The target is an XRE family transcriptional regulator from Bacteroidota; the sequence shown may be only one domain of it.

Target sequence: MTDKSYIDWHQMSDKALGEVIGNFINHHRLQQNLSQEEVSSRASISRSTLSLLEKGEKVNVGTLIQVLRVLNLLYVFDMFKVEQQISPIAALKAASKQRQKASPSKNIEQKKDDLGW

Starting binder, a 70-residue minibinder: SKPISEMNPSELEALPEFQPAMGIAAIMLFVYSELGEEGILSPEEVEALKESTYQFGEDAQKRYLERMNQ

Predicted complex (target, then binder):
């Protein structure tokens, strides 16, 4: 029925979904010949946070948007918005960018060790 | 740039970000879930947007794999 190579999006775990996102980030970073250090510095996150993102671990909207901006990939949101009024997505994107100055990497690392989430 | 839904398979494969068609779908699924968590989108809106994104991702993936498997 379906090709064995196909991924059933309805049945993707959150982990698998994150891995697809991480592969996307990794691919574009390497295609642009950028190091993790350069991208993470410009995105105001730690390099370890970017490494986890590229592995698909604990994807965070704020971190994702910051990295997409550095890689010039924010157009993905415009592609989906064009045919209807999904202004909340653009608003969330702007709000996440504004919040990112607090360095999500510390939060993620502490969440793993200190908070027990 | 041109909406992905208006691209034929050859245009998709020519994009330097063609593998990103899968990543784009995954990103949007994640974002719609987060907008629902934030209360910006209702649960019904999240479900509808995710469903259309699932369809896009499946269609893009199928076309990509068909081109690779010729």
């Amino acid at each position: 029925m379906t090709d064995k190579s196909y991924i059933d999006w309805h049945q993707m775990s959150d982990k698998a979904l994150g891995e697809v996102i991480g592969n996307f980030i990794n691919h574009h970073r390497l295609q642009q010949n950028l190091s993790q250090e350069e991208v993470s510095s410009r995105a105001s996150i730690s390099r370890s946070t970017l490494s986890l993102l590229e592995k698909g671990e604990k994807v965070n909207v704020g971190t994702l948007i910051q990295v997409l901006r550095v890689l010039n990939l924010l157009y993905v949101f415009d592609m989906f918005k064009v045919e209807q009024q999904i202004s909340p997505i653009a608003a969330l994107k702007a709000a996440s960018k504004q919040r990112q100055k607090a360095s999500p990497s510390k939060n993620i690392e502490q969440k793993k060790d200190d908070l027990g989430w | 740039s041109k909406p992905i839904s208006e691209m034929n398979p050859s245009e998709l494969e020519a994009l330097p970000e063609f593998q990103p068609a899968m990543g784009i779908a995954a990103i949007m699924l994640f974002v719609y879930s987060e907008l629902g968590e934030e209360g910006i989108l209702s649960p019904e809106e999240v479900e509808a947007l995710k469903e259309s994104t699932y369809q896009f991702g499946e269609d893009a993936q199928k076309r990509y794999l068909e081109r690779m498997n010729q």

Nothing here has been measured in a lab: the structures are modelled, and each effect is called from a structure prediction model's own confidence in the interface.

### Step 1: Ile24Trp

Owing to Ile24Trp, the complex is predicted to weaken. In the baseline, here the starting binder, Ile24 sits in helix 1 and touches a greasy patch of the target: Phe24, Val76, Met79 and Phe80. With Trp24 the model no longer places the side chain with confidence, so no new contacts can be read. Tryptophan is much larger than isoleucine, and a likely reason is that this patch has no room for it. The baseline keeps Ile24.

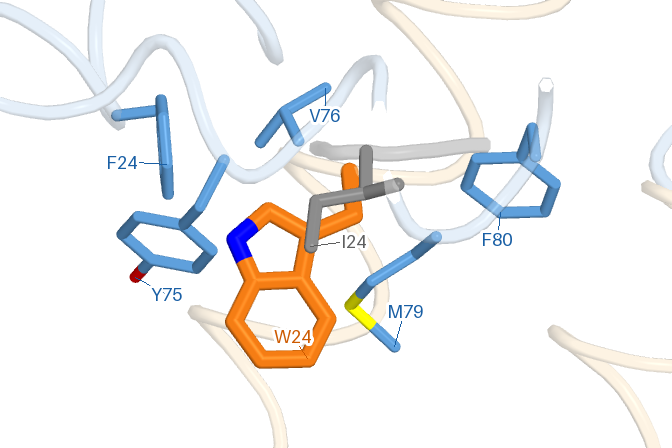
Close-up of Ile24Trp, with the old side chain in gray, the new one in orange and target residues Phe24, Tyr75, Val76, Met79 and Phe80 in blue. These views use one predicted model apiece and draw its polar contacts as dashes; the text goes by what most predictions agree on, which may be fewer bonds.

### Step 2: Lys62Arg

If Lys62Arg is introduced, the predicted verdict for binding is no real change. Lys62, in helix 2, has no steady contact with the target, and neither does Arg62. The mutation also keeps the positive charge, so a flat result is unsurprising. Small differences appear elsewhere: binder Thr53 now touches target Phe80, and binder Glu58 no longer sits close to the like-charged target Asp8. The baseline keeps Lys62.

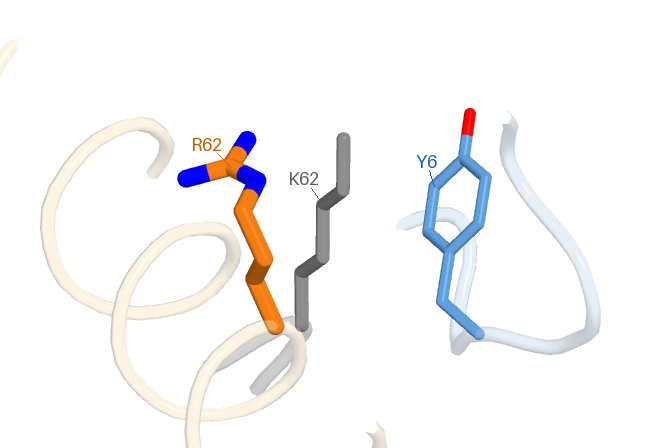
Close-up of Lys62Arg, with target residue Tyr6 drawn.

### Step 3: Pro16Ala and Gln61Glu

For this binder, Pro16Ala together with Gln61Glu is predicted to help binding. Position 16, in helix 1, has no steady target contact before or after. Position 61, in helix 2, changes more. Gln61 packs against target Tyr6 and Ile7 and hydrogen-bonds to the backbone of Ile7. Glu61 keeps those contacts and adds hydrogen bonds to Ser5 and to the backbone of Tyr6. The extra polar contacts may contribute, but the two mutations are never separated and the pose shifts as well, so neither can take the credit. Both are carried into the new baseline.

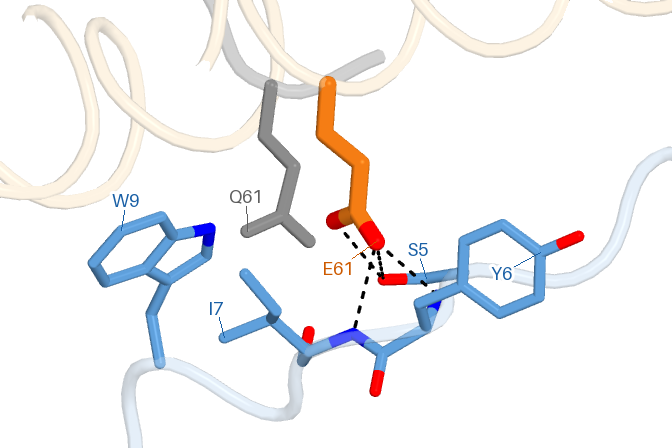
Close-up of Gln61Glu, with target residues Ser5, Tyr6, Ile7 and Trp9 drawn.

### Step 4: Phe30Tyr

Should Phe30Tyr be made, recognition of the target is predicted to continue essentially unaltered. Phe30, in helix 1, packs against target Ile21, Val59, Asn60, Val61 and Leu64. Tyr30 still packs on Ile21 and Leu64, picks up Lys58, and hydrogen-bonds to the backbone of Val59, while the packing on Asn60 and Val61 goes. Tyrosine keeps the aromatic ring and adds a hydroxyl, so the gains and losses plausibly cancel. The baseline keeps Phe30.

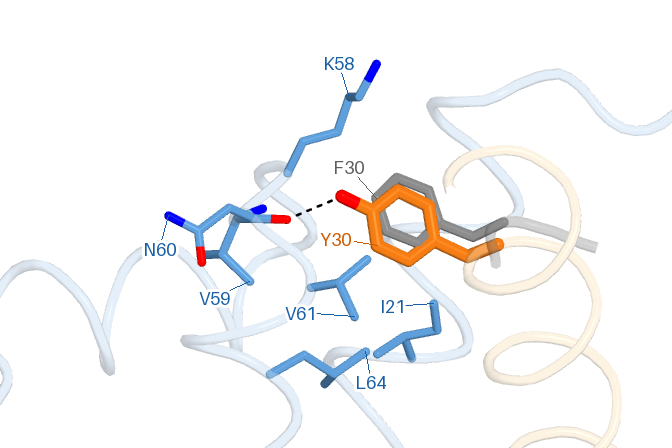
Close-up of Phe30Tyr, with target residues Ile21, Lys58, Val59, Asn60, Val61 and Leu64 drawn.

### Step 5: Thr53Val

Computed Thr53Val vs. the baseline; predicted outcome positive for binding. Position 53 lies in helix 2, and both the old and the new side chain pack on target Phe80. Valine is about the size of threonine but lacks its hydroxyl, which probably suits an aromatic neighbor better. The pose also shifts, bringing binder Met28 onto target Val76 and binder Phe56 onto target Met79. Val53 joins the baseline.

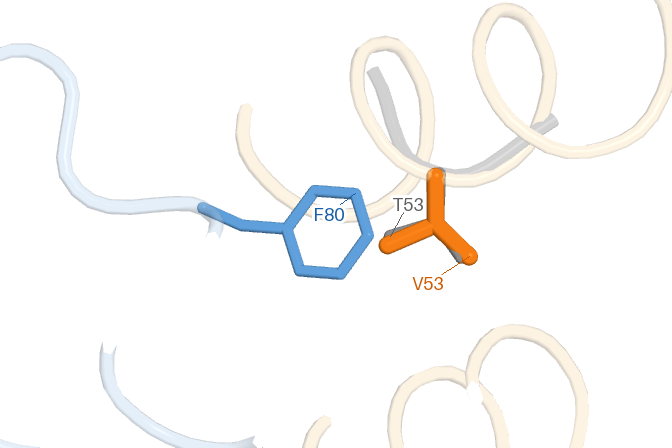
Close-up of Thr53Val, with the old binder laid onto the new pose and target residue Phe80 drawn.

### Step 6: Ile40Val

Owing to Ile40Val, the complex is predicted to stay about as it was. Ile40 is in the loop between the helices and has no steady contact with the target; Val40 has none either. Trading one aliphatic side chain for a slightly smaller one, away from the interface, gives little reason to expect an effect. The baseline keeps Ile40.

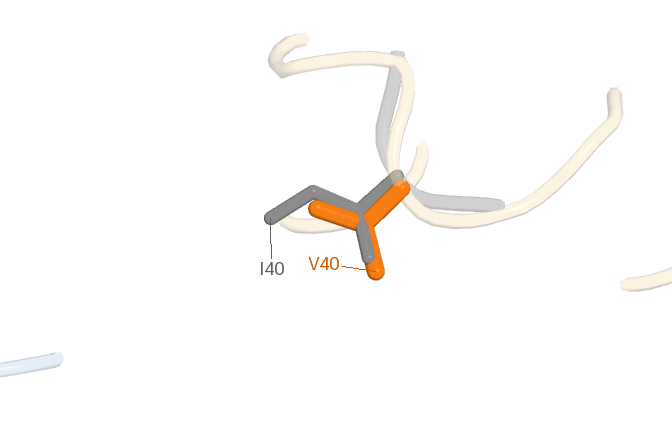
Close-up of Ile40Val, with the old binder laid onto the new pose and no target residue close enough to be drawn.

### Step 7: Ser1Arg and Ile24Leu

If Ser1Arg and Ile24Leu are introduced together, the predicted verdict for binding is a large impairment. Ser1, in the loop at the start of the chain, touches nothing steadily, whereas Arg1 packs on target Tyr6. In helix 1, Leu24 keeps target Val76 and Met79 but loses Phe24 and Phe80. That loss of nonpolar contact may be part of the cause, though the pair leaves the share of each mutation open. The baseline keeps Ser1 and Ile24.

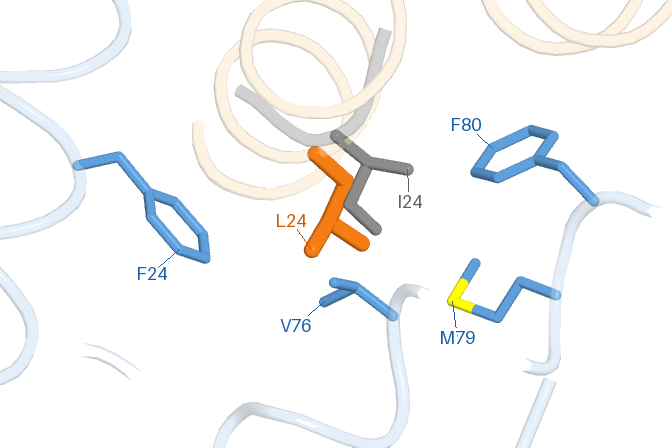
Close-up of Ile24Leu, with target residues Phe24, Val76, Met79 and Phe80 drawn.

### Step 8: Met22Ile and Gly39Trp

For this binder, Met22Ile with Gly39Trp is predicted to hinder binding strongly. Met22, in helix 1, packs on target Ile7 and Trp9 in the baseline; Gly39, in the loop between the helices, has no steady contact. After the change the model places neither new side chain with confidence, so the contacts cannot say which mutation does the damage. The baseline keeps Met22 and Gly39.

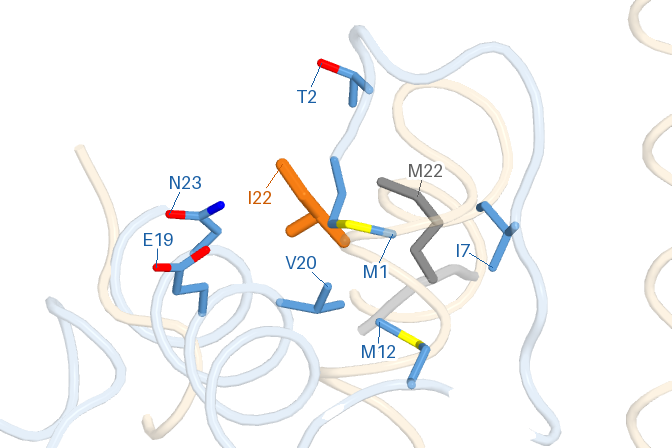
Close-up of Met22Ile, with the variant laid onto the earlier design's pose and target residues Met1, Thr2, Ile7, Met12, Glu19, Val20 and Asn23 drawn.

### Step 9: Phe30Ile

Should Phe30Ile be made, recognition of the target is predicted to continue much as before. The contacts, however, change clearly: Phe30 reaches target Ile21, Val59, Asn60, Val61 and Leu64, while Ile30 packs only on Leu17 and Ile21, in a shifted pose. Isoleucine is smaller but still nonpolar, which may be enough here. With the tyrosine result, this suggests a tolerant position. The baseline keeps Phe30.

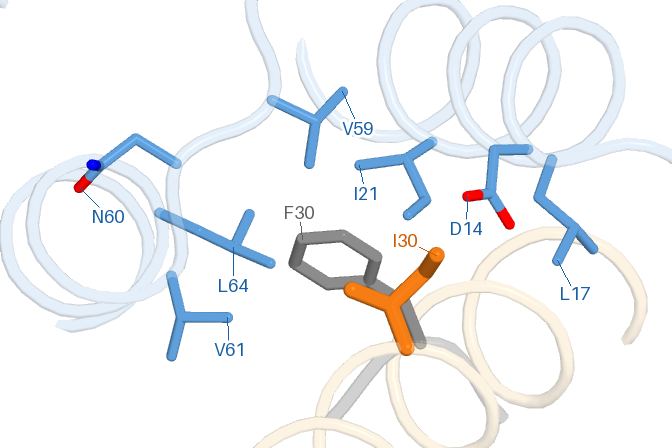
Close-up of Phe30Ile, with target residues Asp14, Leu17, Ile21, Val59, Asn60, Val61 and Leu64 drawn.

### Step 10: Ser1Tyr and Ser52Phe

Computed Ser1Tyr plus Ser52Phe vs. the baseline; predicted outcome strongly negative for binding. Tyr1 packs on target Tyr6, where Ser1 had no steady contact. Phe52, in helix 2, packs on target Phe80 and Gln85, where Ser52 only grazes Phe80. The pose shifts, binder Glu34 forms a salt bridge with target Lys58, and binder Phe30 trades Val59 and Asn60 for Lys58. These contacts do not explain so large a drop, and the pair cannot be untangled. The baseline keeps both serines.

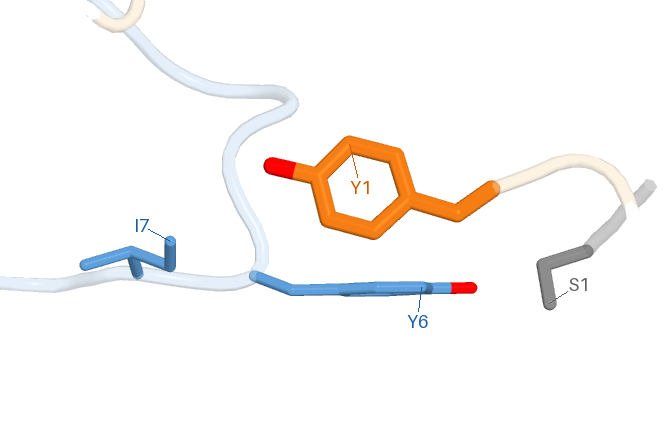
Close-up of Ser1Tyr, with the old binder laid onto the new pose and target residues Tyr6 and Ile7 drawn.

### Step 11: Leu29Ala

Owing to Leu29Ala, the complex is predicted to weaken. Leu29, in helix 1, packs on target Trp9 and Leu17. Ala29 has no steady contact with the target, and the pose shifts. Alanine is probably just too short to replace the nonpolar contact that leucine provides. The baseline keeps Leu29.

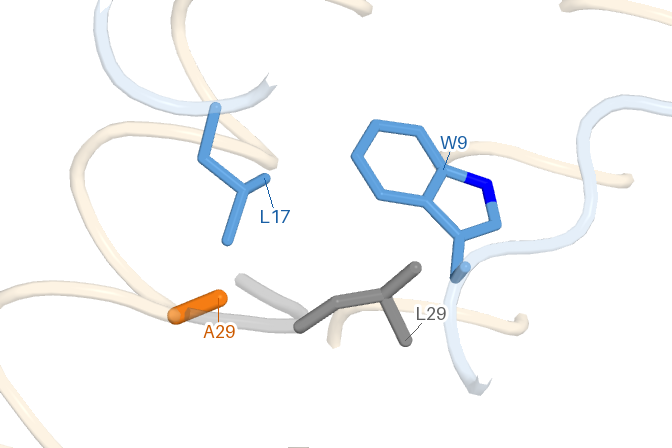
Close-up of Leu29Ala, with target residues Trp9 and Leu17 drawn.

### Step 12: Ile24Phe and Glu37Lys

If Ile24Phe and Glu37Lys are introduced, the predicted verdict for binding is impairment. Binder Phe24 still packs on target Phe24, Val76 and Met79, gaining Tyr75 and losing Phe80. Position 37, near the end of helix 1, goes from no steady contact to a slight one between Lys37 and target Asp14. Opposite charges there should be harmless or mildly useful, so the contacts do not account for the result, and the two effects stay mixed. The baseline keeps Ile24 and Glu37.

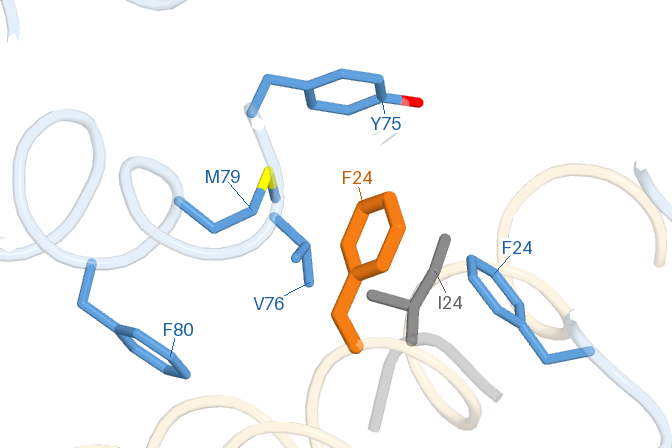
Close-up of Ile24Phe, with target residues Phe24, Tyr75, Val76, Met79 and Phe80 drawn.

### Step 13: Glu61Val

For this binder, Glu61Val is predicted to be nearly binding-neutral. In the current baseline Glu61 packs on target Ile7, without the hydrogen bonds modelled when it first appeared. Val61 makes only slight contact with Tyr6, Ile7 and Trp9, while the backbone of binder Gly57 gains a hydrogen bond to Trp9. With so little riding on the glutamate in this pose, a nonpolar replacement plausibly costs little. The baseline keeps Glu61.

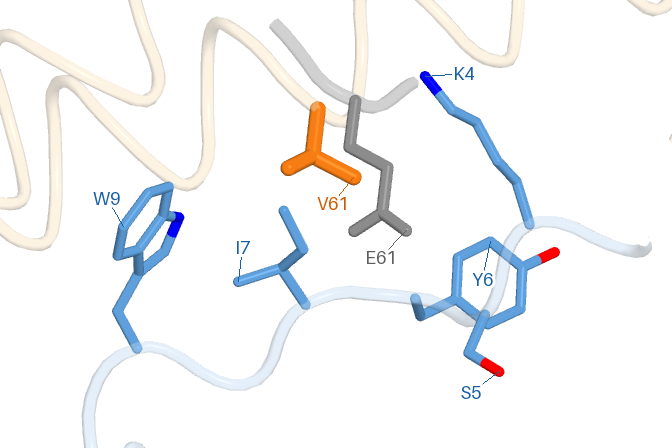
Close-up of Glu61Val, with target residues Lys4, Ser5, Tyr6, Ile7 and Trp9 drawn.

### Step 14: Val53Asn

Should Val53Asn be made, recognition of the target is predicted to deteriorate badly. Asn53 still packs on target Phe80, as Val53 does, but its polar amide is probably a poor partner for that nonpolar ring. This agrees with the earlier gain from threonine to valine. The pose shifts too: binder Leu29 loses target Trp9, and binder Phe30 leaves Val59 and Asn60 for Lys58. A new salt bridge from binder Glu34 to target Lys58 does not rescue the prediction. The baseline keeps Val53.

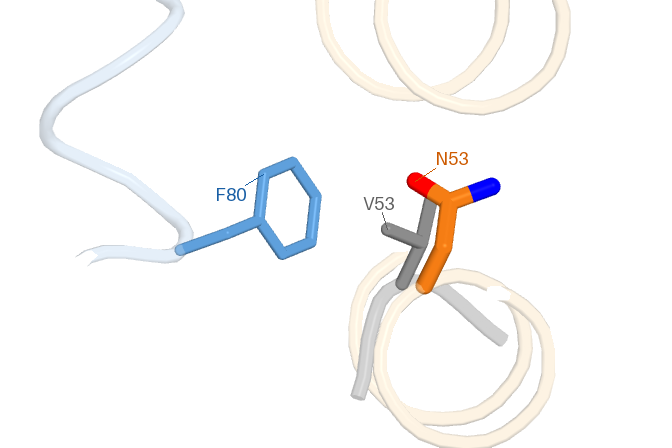
Close-up of Val53Asn, with the old binder laid onto the new pose and target residue Phe80 drawn.

### Step 15: Ala25Met

Computed Ala25Met vs. the baseline; predicted outcome flat for binding. Ala25, in helix 1, packs on target Trp9, and so does the longer Met25. The pose shifts, binder Ala26 gains a contact with Trp9, and binder Glu61 loses Ile7. Both side chains are nonpolar, so either can plausibly sit beside the tryptophan. The baseline keeps Ala25.

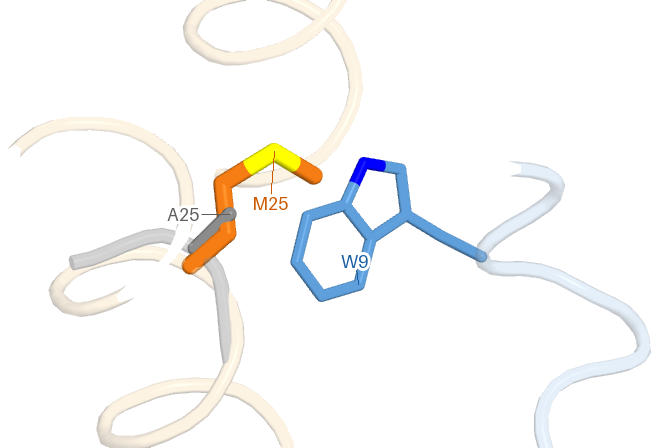
Close-up of Ala25Met, with target residue Trp9 drawn.

### Step 16: Pro20Glu

Owing to Pro20Glu, the complex is predicted to strengthen. Pro20, in helix 1, makes only slight contact with target Phe24 and His28. Glu20 packs on Phe24 and forms hydrogen bonds to His28 and Tyr75. Proline's side chain cannot hydrogen-bond, whereas a carboxylate can, which likely explains the gain. Glu20 joins the baseline.

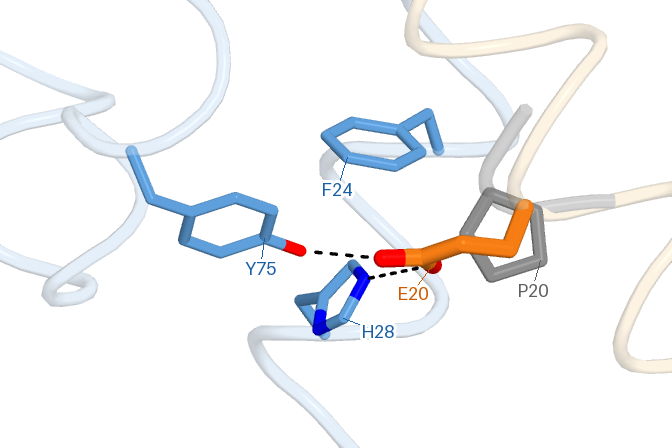
Close-up of Pro20Glu, with target residues Phe24, His28 and Tyr75 drawn.

### The final design

The best design carries Pro16Ala, Pro20Glu, Thr53Val and Gln61Glu, and is predicted to be far better than the starting binder.

Final binder: SKPISEMNPSELEALAEFQEAMGIAAIMLFVYSELGEEGILSPEEVEALKESVYQFGEDAEKRYLERMNQ

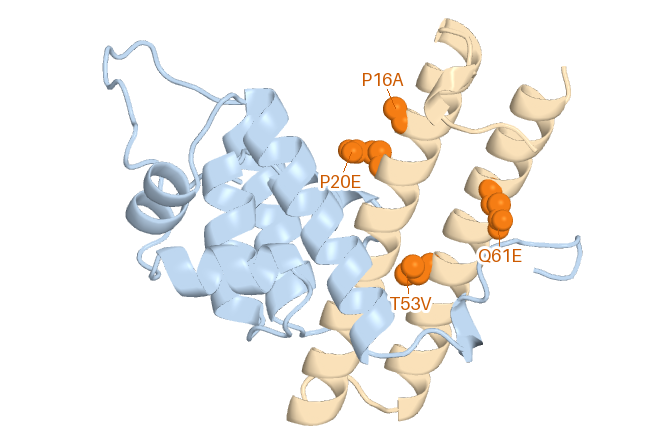
The whole final complex, with the target in pale blue, the binder in pale orange and the side chains that differ from the start as orange spheres.

### What this target wants from a binder

The predictions favor a nonpolar helix 1 whose edges carry well-chosen polar groups. Leu29 should stay large enough to reach the target, since alanine is predicted to cost binding. Isoleucine is the best choice seen at position 24, facing target Phe24, Val76 and Met79: tryptophan alone is worse, while leucine and phenylalanine were tried only alongside other mutations. Met22 is best left in place, though its one replacement was also paired. Positions 25 and 30 tolerate the nonpolar swaps tried, and 30 accepts tyrosine too.

At position 20, glutamate suits target His28 and Tyr75. At position 53 in helix 2, a small nonpolar side chain suits Phe80; avoid asparagine. Glu61 can hydrogen-bond to the backbone of target Tyr6 and Ile7, but valine does about as well in one pose, so its value is uncertain.

Contacts alone are a poor guide: aromatic or charged additions at position 1 touch Tyr6, yet both pairs containing them are predicted to be far worse.